# Fitting a helical minibinder to a TIGR01741 family protein

A site that mixes exposed carboxylates, nonpolar side chains and bare glycine backbone asks a binder to satisfy charge, shape and hydrogen bonding at once. This was the problem posed by a TIGR01741 family protein from Bacillota, approached here with a 66-residue helical minibinder.

Target sequence: MEQQMNDLYREIAETINQLIPEDWEDFYFNGEVENGEGGVFFFFRPKNGSEYIYSLDIPNRYDVKDEYDQLEAKLFEVTNDLKNLFLENGQEPWFSITMKLTSEGKLNIEYDYTKWRESNFGPSDRLEYWESKYLNTVPQDETDRIKMDKMREFEGYV

Starting binder sequence: SKKERRRRNIRRLITYIEYYKNDRRAILKRLAEAGGEEAEEIKEELKQLEENFKKEAAKQLKEIAQ

Here is the predicted structure of the unmutated complex.
Amino acid sequence: MEQQMNDLYREIAETINQLIPEDWEDFYFNGEVENGEGGVFFFFRPKNGSEYIYSLDIPNRYDVKDEYDQLEAKLFEVTNDLKNLFLENGQEPWFSITMKLTSEGKLNIEYDYTKWRESNFGPSDRLEYWESKYLNTVPQDETDRIKMDKMREFEGYV
Amino acid sequence: SKKERRRRNIRRLITYIEYYKNDRRAILKRLAEAGGEEAEEIKEELKQLEENFKKEAAKQLKEIAQ
């Protein structure tokens, strides 16, 4: 299992590297997958850049639509393969995986086991919450702050 | 800032649409392999997905327009 996990981590990272259209300093990847449902995304920081660029903006920002779609589909598929590897080995299924990788090769993997599908929080809410956790974004207004607090409470309910 | 708020709201909508497309594809795949009562249940699941998407997408578009 560990060998297969590491192979899939490498494939995820290599696919993301192919998706990024310029030199980069680091990226954060997130995958929420369950039986072909869910989605994947990443944010990367360009070399010498201070801001993270959202992966789904890349096709329009860099004008690379066709090649991007194929690689993104591969990223989603590999992430589903990783989830299936856990299931096939009788491991507790995670809700999402977050991968951080630096250009120096420093890798960090975190799994989220929160039962978000039992909540009323949708993909947009979860993206906002994820950004606050990993990219240190602040709530846009009081409504967002209350929502983030409720999501934090839900996550800590476990 | 207003520019950052708009950008974040657009990201949230793009993400929601992507998840919707993946979910829809997965449901349609199950429907293609189903028959009878199971197929009718999957059709209702799909209908609910479409209604939720229309409602949520409209809400998010309003937020972006603000």
């Amino acid at each position: 299992m560990e060998q297969q996990m590491n192979d899939l981590y490498r494939e995820i990272a290599e696919t993301i590297n192919q998706l990024i259209p310029e030199d980069w300093e680091d990226f954060y990847f997130n995958g929420e997958v369950e039986n072909g449902e869910g989605g994947v995304f990443f944010f990367f920081r360009p070399k010498n850049g201070s801001e993270y660029i959202y992966s789904l903006d890349i096709p329009n920002r860099y004008d690379v639509k066709d090649e991007y779609d194929q690689l993104e589909a591969k990223l989603f598929e590999v992430t589903n393969d990783l989830k299936n590897l856990f299931l096939e080995n009788g491991q507790e299924p995670w809700f999402s995986i977050t991968m951080k990788l630096t250009s120096e090769g420093k890798l960090n993997i975190e799994y989220d086991y929160t039962k978000w599908r039992e909540s009323n929080f949708g993909p947009s809410d979860r993206l906002e919450y994820w950004e606050s956790k990993y990219l240190n974004t602040v709530p846009q207004d009081e409504t967002d702050r209350i929502k983030m607090d409720k999501m934090r409470e839900f996550e800590g309910y476990v | 800032s207003k520019k950052e708020r708009r950008r974040r709201n657009i990201r949230r909508l793009i993400t929601y649409i992507e998840y919707y497309k993946n979910d829809r594809r997965a449901i349609l795949k199950r429907l293609a392999e189903a028959g009878g009562e199971e197929a009718e249940e999957i059709k209702e699941e799909l209908k609910q997905l479409e209604e939720n998407f229309k409602k949520e997408a409209a809400k998010q578009l309003k937020e972006i327009a603000q």

All structures and binding outcomes described here were computed rather than measured. Each step mutated the best design so far, called the reference, and was judged against it.

## The contact face of the first helix

Step 1 introduced R11->Q/L13->I, and predicted affinity decreased. The binder's R11 had rested against the target's F43 and Y54 and formed a salt bridge with E131; glutamine kept only the Y54 contact. The binder's L13 had just grazed the target's S124, and isoleucine made no lasting contact. The lost charge and reach at position 11 were the likelier cause, although the mutations were not separated.

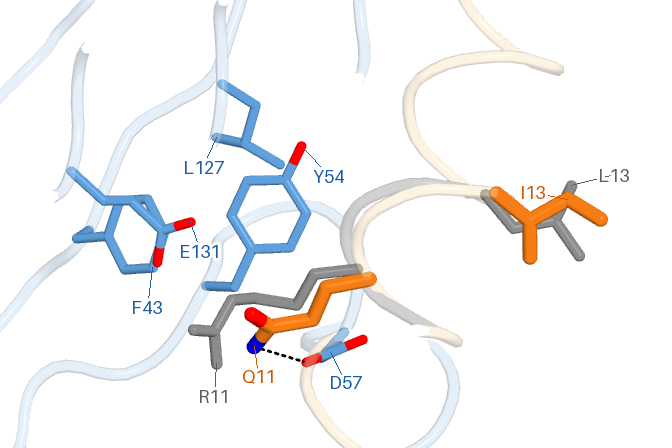
R11->Q/L13->I near target F43, Y54 and E131, with old side chains gray, new ones orange and target residues blue. Each close-up shows one of several predicted models, with close polar atoms joined by dashes; the text follows the consensus of the predictions, so the two can differ.

In step 2, the A26->I variant's modelled binding fell far short of the reference. The binder's alanine, farther along the first helix, had sat against G36 in a target loop. Isoleucine touched both G36 and E37, so the contacts alone did not explain the drop. A branched side chain may have been too bulky for so close an approach.

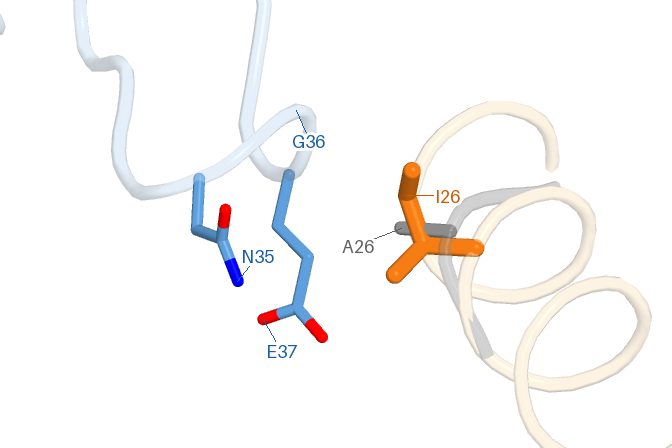
A26->I beside target N35, G36 and E37.

The N9->W/Y19->R variant of step 3 was expected to bind far less tightly than the reference. The binder's N9 had hydrogen-bonded to the target's Q140, while Y19 had covered the target's E32, G38, G39 and P123 and hydrogen-bonded to E32. The variant could not be placed reliably on the target, and either mutation could have been responsible.

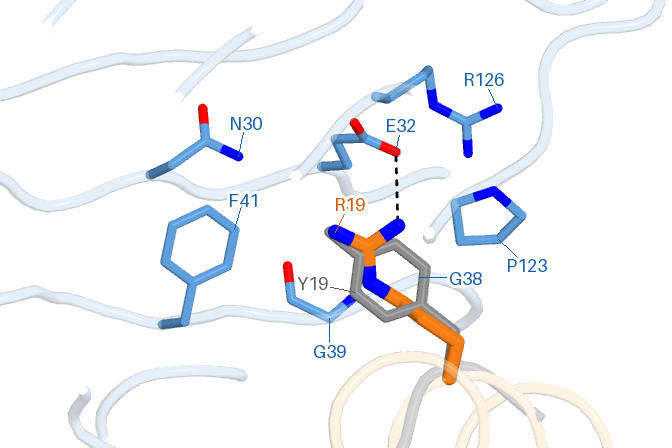
Y19->R among target E32, G38, G39 and P123.

With R11->A/D23->V in step 4, predicted affinity dropped sharply, and again no dependable complex emerged. Alanine lacked the length and charge with which the binder's R11 had engaged the target's F43, Y54 and E131. Valine lacked the polar group of the binder's D23, which had hydrogen-bonded to the target's G38 backbone. The separate costs remained unknown.

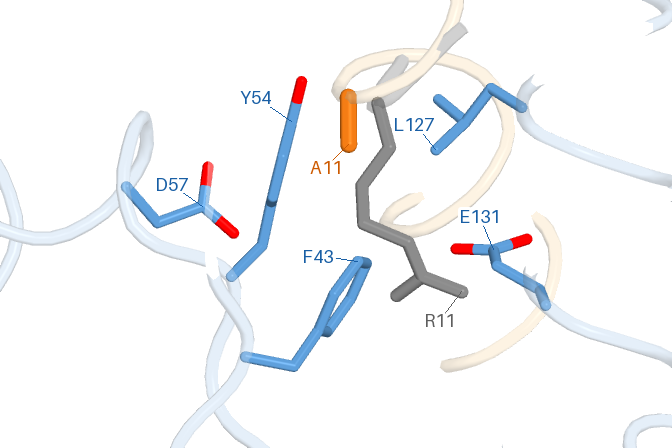
R11->A near target F43, Y54 and E131.

## The glycine-rich loop and the second helix

In step 5, the I27->H/Q60->T variant greatly underperformed the reference in computed binding. Binder position 27 only brushed the target's E37 with either side chain. On the second helix, Q60 had hydrogen-bonded to the target's S124, a contact the shorter threonine did not keep. That loss may have contributed, and a new salt bridge from the binder's R8 to the target's E128 did not compensate.

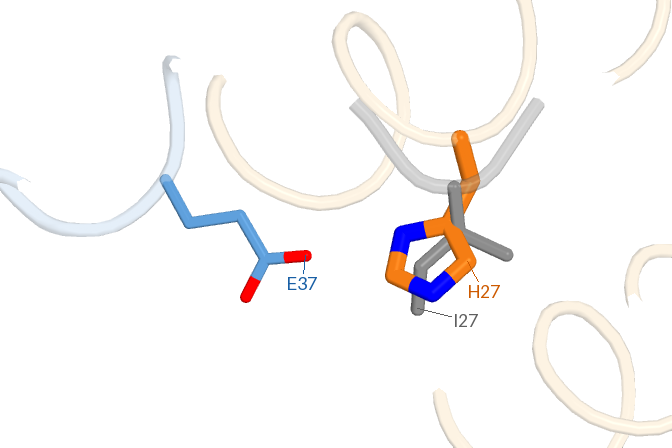
I27->H beside target E37.

The Y19->L variant of step 6 was predicted to bind much more weakly than the reference, and it found no convincing placement. This single mutation showed the importance of binder position 19. Glycines leave backbone exposed for a flat ring to lie on, and leucine, though hydrophobic, presumably could not cover the target's G38, G39 and P123 as tyrosine had.

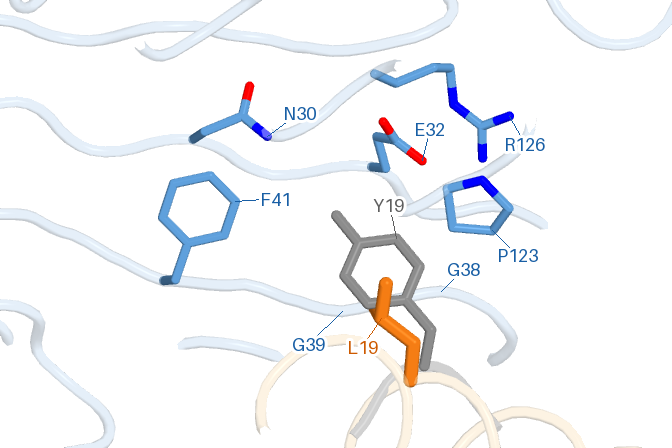
Y19->L among target E32, G38, G39 and P123.

With D23->N in step 7, predicted affinity increased. The binder's aspartate had held a negative charge close to the target's E37. Asparagine, nearly identical in shape but neutral, still touched E37 and hydrogen-bonded to the G38 backbone, so relief of repulsion was the probable benefit. Elsewhere, the binder's R12 gained a salt bridge to the target's D125 and a hydrogen bond to its S124 backbone. This variant became the reference.

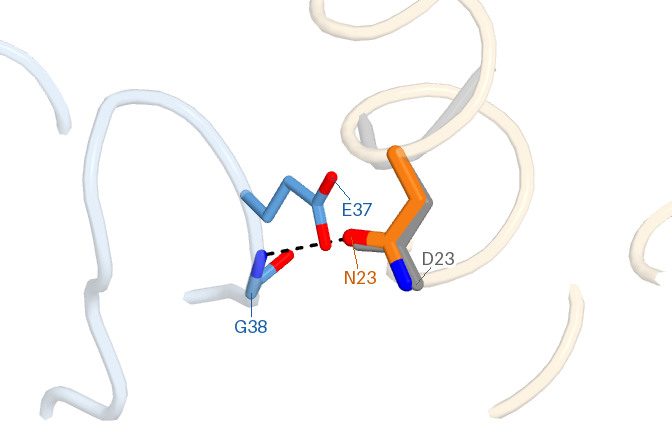
D23->N beside target E37 and G38.

In step 8, the K55->E variant's modelled binding trailed the reference. Neither residue at this second-helix position stayed in touch with the target, yet the binder's R12 lost both newly gained interactions. No direct contact explained this, though adding negative charge may have been unfavorable near an acidic partner.

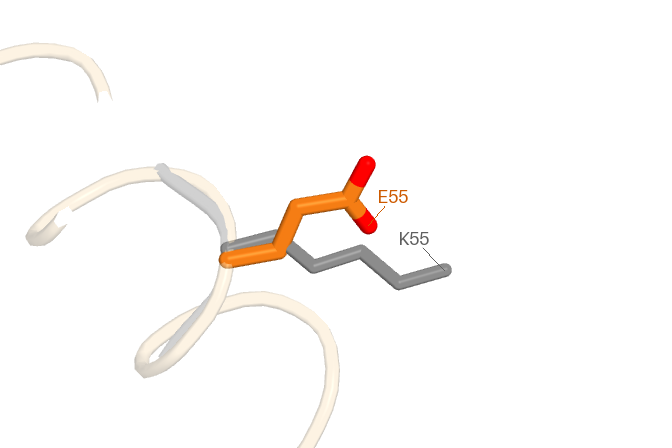
K55->E, with no target residue close enough to be drawn.

## The early turns of the first helix

The R5->F variant of step 9 was expected to bind less tightly than the reference. The binder's R5 had formed a salt bridge with the target's D141 and a hydrogen bond to the Q140 backbone. Phenylalanine still leaned on Q140 but could supply neither polar interaction, suggesting that bulk alone was insufficient here.

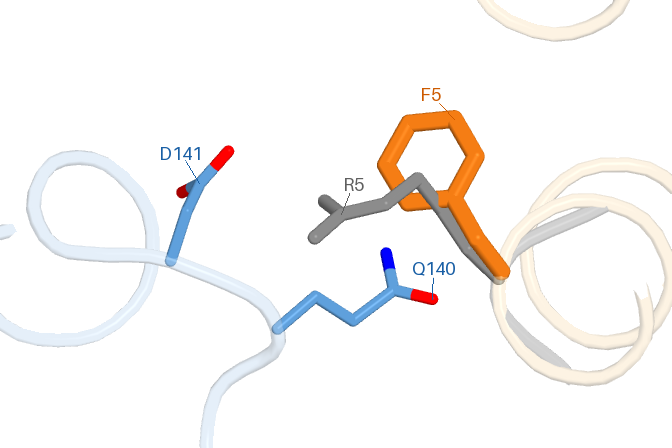
R5->F near target Q140 and D141.

With R8->Q/A26->L in step 10, predicted affinity fell steeply, leaving no trustworthy arrangement of the two chains. The binder's R8 had touched the target's Q140 and hydrogen-bonded to the V138 backbone. Glutamine removed its charge, while leucine added bulk at position 26, where isoleucine had already fared badly. Both could have contributed.

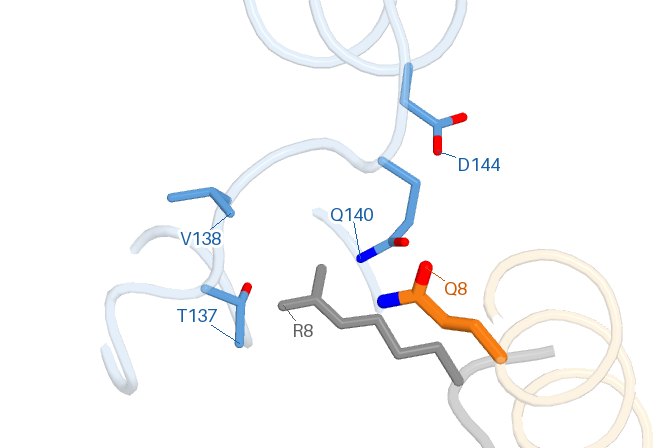
R8->Q near target V138, Q140 and D144.

In step 11, the R12->T variant's computed binding lagged far behind the reference. The binder's R12 had formed salt bridges with the target's D125 and E128 and hydrogen bonds with S124. Threonine merely touched S124. Although the mutation removed a positive charge near the target's K147, losing a long cation beside the carboxylates apparently mattered much more.

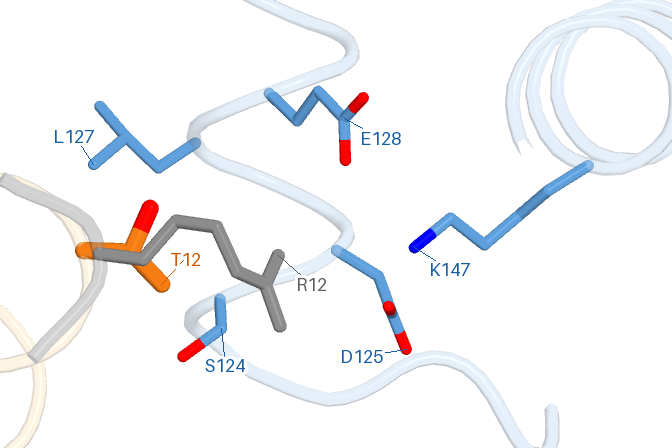
R12->T among target S124, D125, E128 and K147.

The T15->S/A26->L variant of step 12 was predicted to bind far less tightly than the reference and could not be positioned with confidence. The binder's T15 had hydrogen-bonded to the target's Y54 and rested against L127. Serine retained a hydroxyl but lacked the methyl group. Because position 26 was enlarged at the same time, the cost of serine could not be judged.

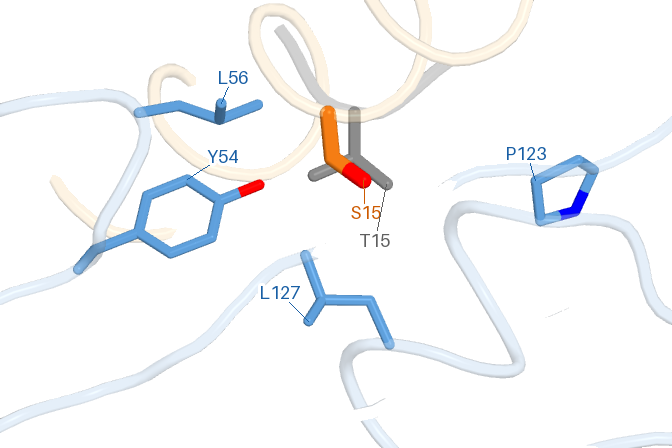
T15->S near target Y54, L56 and L127.

With R12->K/I14->V in step 13, predicted affinity stayed about the same, and the reference was retained. The binder's lysine preserved the salt bridge to the target's E128, though not the one to D125 or the hydrogen bond to the S124 backbone. Valine touched the target's L56 as isoleucine had. Set beside the threonine result, this suggested that position 12 chiefly needed reach and positive charge.

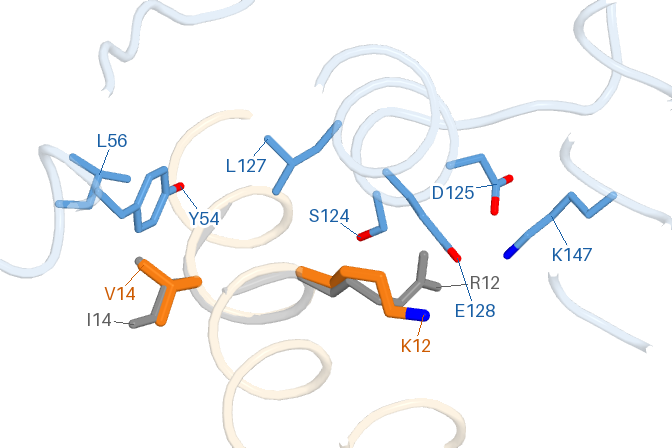
R12->K/I14->V near target L56, S124, D125 and E128.

## The two ends of the contact face

In step 14, the N23->H variant's modelled binding paralleled the reference, so asparagine stayed. The binder's histidine gave up the hydrogen bond to the target's G38 backbone and made one to E37. Both side chains can donate hydrogen bonds without bringing negative charge, which probably made them comparable.

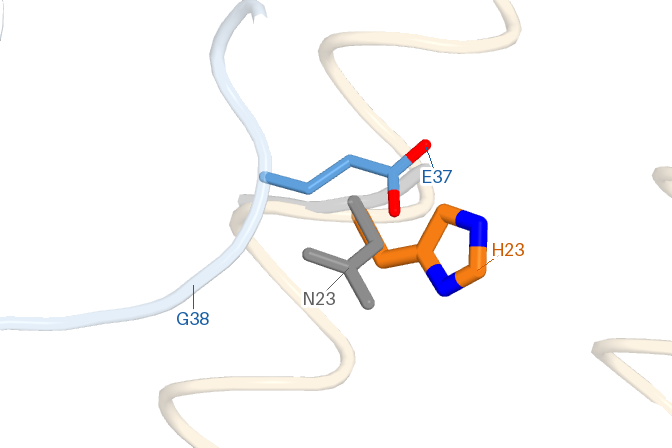
N23->H beside target E37 and G38.

The R5->Y/R25->Y variant of step 15 was expected to bind much less tightly than the reference. Like phenylalanine, tyrosine at binder position 5 touched the target's Q140 but lost the backbone hydrogen bond and the D141 salt bridge. Position 25 lost its faint contact with the target's F76, and the binder's R12 again let go of D125. Removing two positive charges may have compounded the local losses.

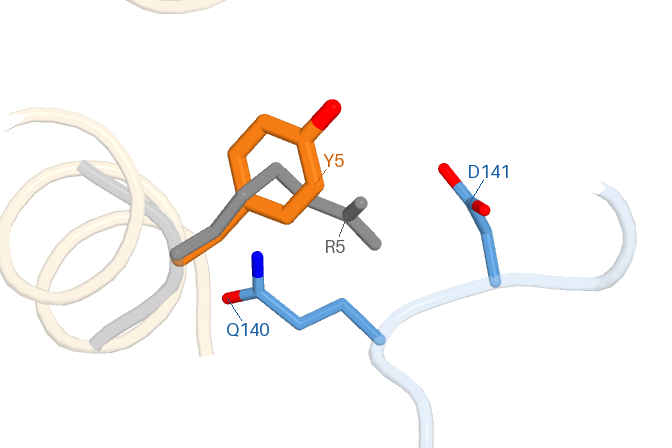
R5->Y near target Q140 and D141.

With Y19->E in step 16, predicted affinity decreased greatly, and no credible complex formed. In the reference, the binder's ring had covered the target's E32, G38, G39 and P123. Glutamate brought negative charge toward E32, but the poor result with neutral leucine pointed to the missing ring as a shared cause.

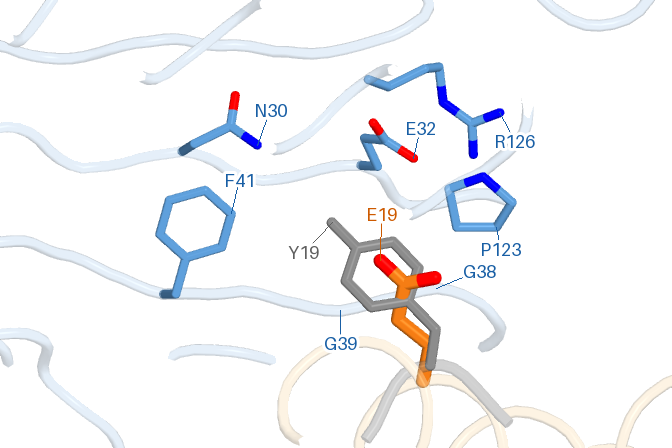
Y19->E among target E32, G38, G39 and P123.

In step 17, the R8->N variant underperformed the reference in predicted binding. The binder's short asparagine scarcely reached the target's Q140 and lost the hydrogen bond to the V138 backbone. The binder's R12 also lost its bonds to the target's D125 and S124 backbone. Arginine's length and charge seemed better suited to this edge.

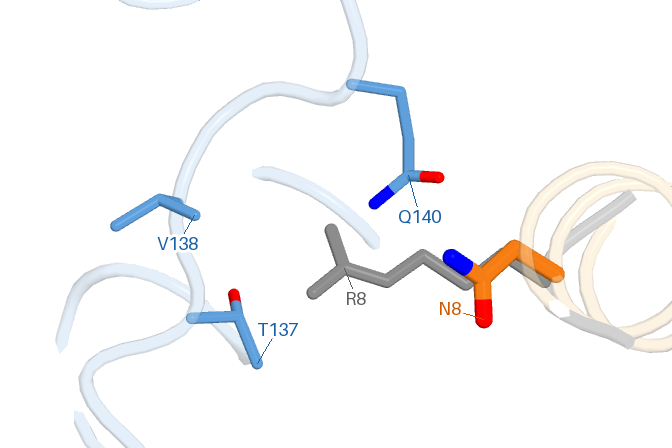
R8->N near target T137, V138 and Q140.

## The strand and helix beside the loop

The E18->Y/Y19->F variant of step 18 was predicted to bind more tightly than the reference. The binder's E18 had touched the target's L56 while sitting close to the like charge of E72. Tyrosine removed that repulsion, lay against the target's G39, V40, L56 and E72, and hydrogen-bonded to both E72 and the V40 backbone. The binder's F19 kept the former ring's contacts, suggesting that the hydroxyl there was dispensable. Position 18 probably supplied the gain, although it was not tested alone. Both mutations were carried into the new reference.

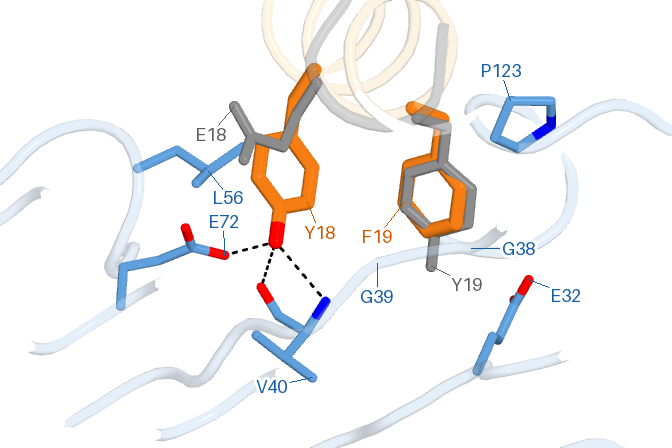
E18->Y/Y19->F against target G39, V40, L56, E72 and P123.

With N22->Y/Q60->E in step 19, predicted affinity decreased. The binder's new tyrosine touched the target's F76 and hydrogen-bonded to E72, but surrendered asparagine's hydrogen bond to the G38 backbone. Glutamate at binder position 60 lost the hydrogen bond to the target's S124 and added negative charge. Either mutation might have outweighed the new contacts.

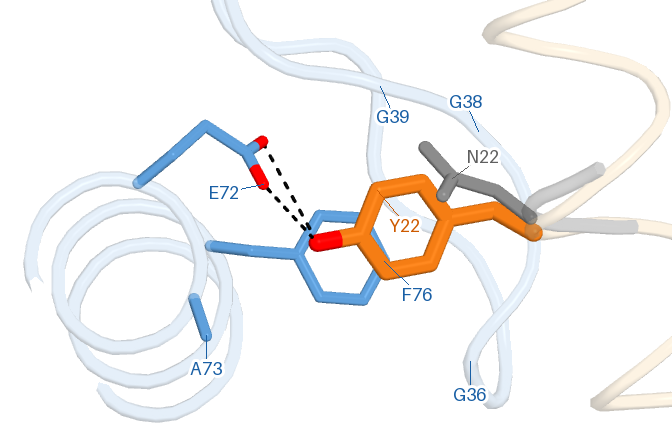
N22->Y near target G38, E72 and F76.

## The interface as a whole

The best design was the step 18 variant, carrying E18->Y/Y19->F/D23->N. Its predicted binding was far better than that of the starting design, and its interface was modelled with confidence.

Final binder sequence: SKKERRRRNIRRLITYIYFYKNNRRAILKRLAEAGGEEAEEIKEELKQLEENFKKEAAKQLKEIAQ

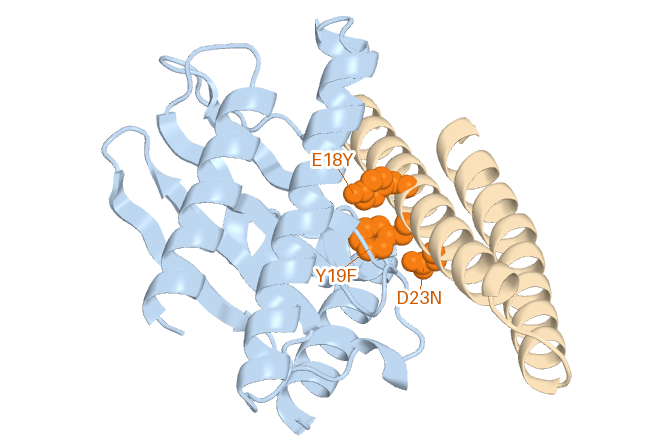
The final complex, with the target pale blue, the binder pale orange and side chains that differ from the start as orange spheres.

The predictions favored long, positive side chains early in the binder's first helix. In the final model, R8 paired with the target's E128 and D144, R11 with E131, and R12 with D125 and E128; lysine appeared adequate at position 12. Arginine also fared better than aromatic residues at position 5, although it was not among the final contacts.

At the center, the predictions favored a flat aromatic ring at binder position 19, over the target's glycines and P123. Beside it, tyrosine at 18 combined nonpolar contact with hydrogen bonds to the target's V40 backbone and E72. Toward the loop, they favored a neutral hydrogen-bond donor at 23 and a small residue at 26. The binder's T15, N22 and Q60 supplied further hydrogen bonds, though none was mutated alone.

The features to avoid, on these predictions, were carboxylates facing the target's E37 or E72, short neutral replacements for the interface arginines, loss of the ring at 19 and added bulk at 26.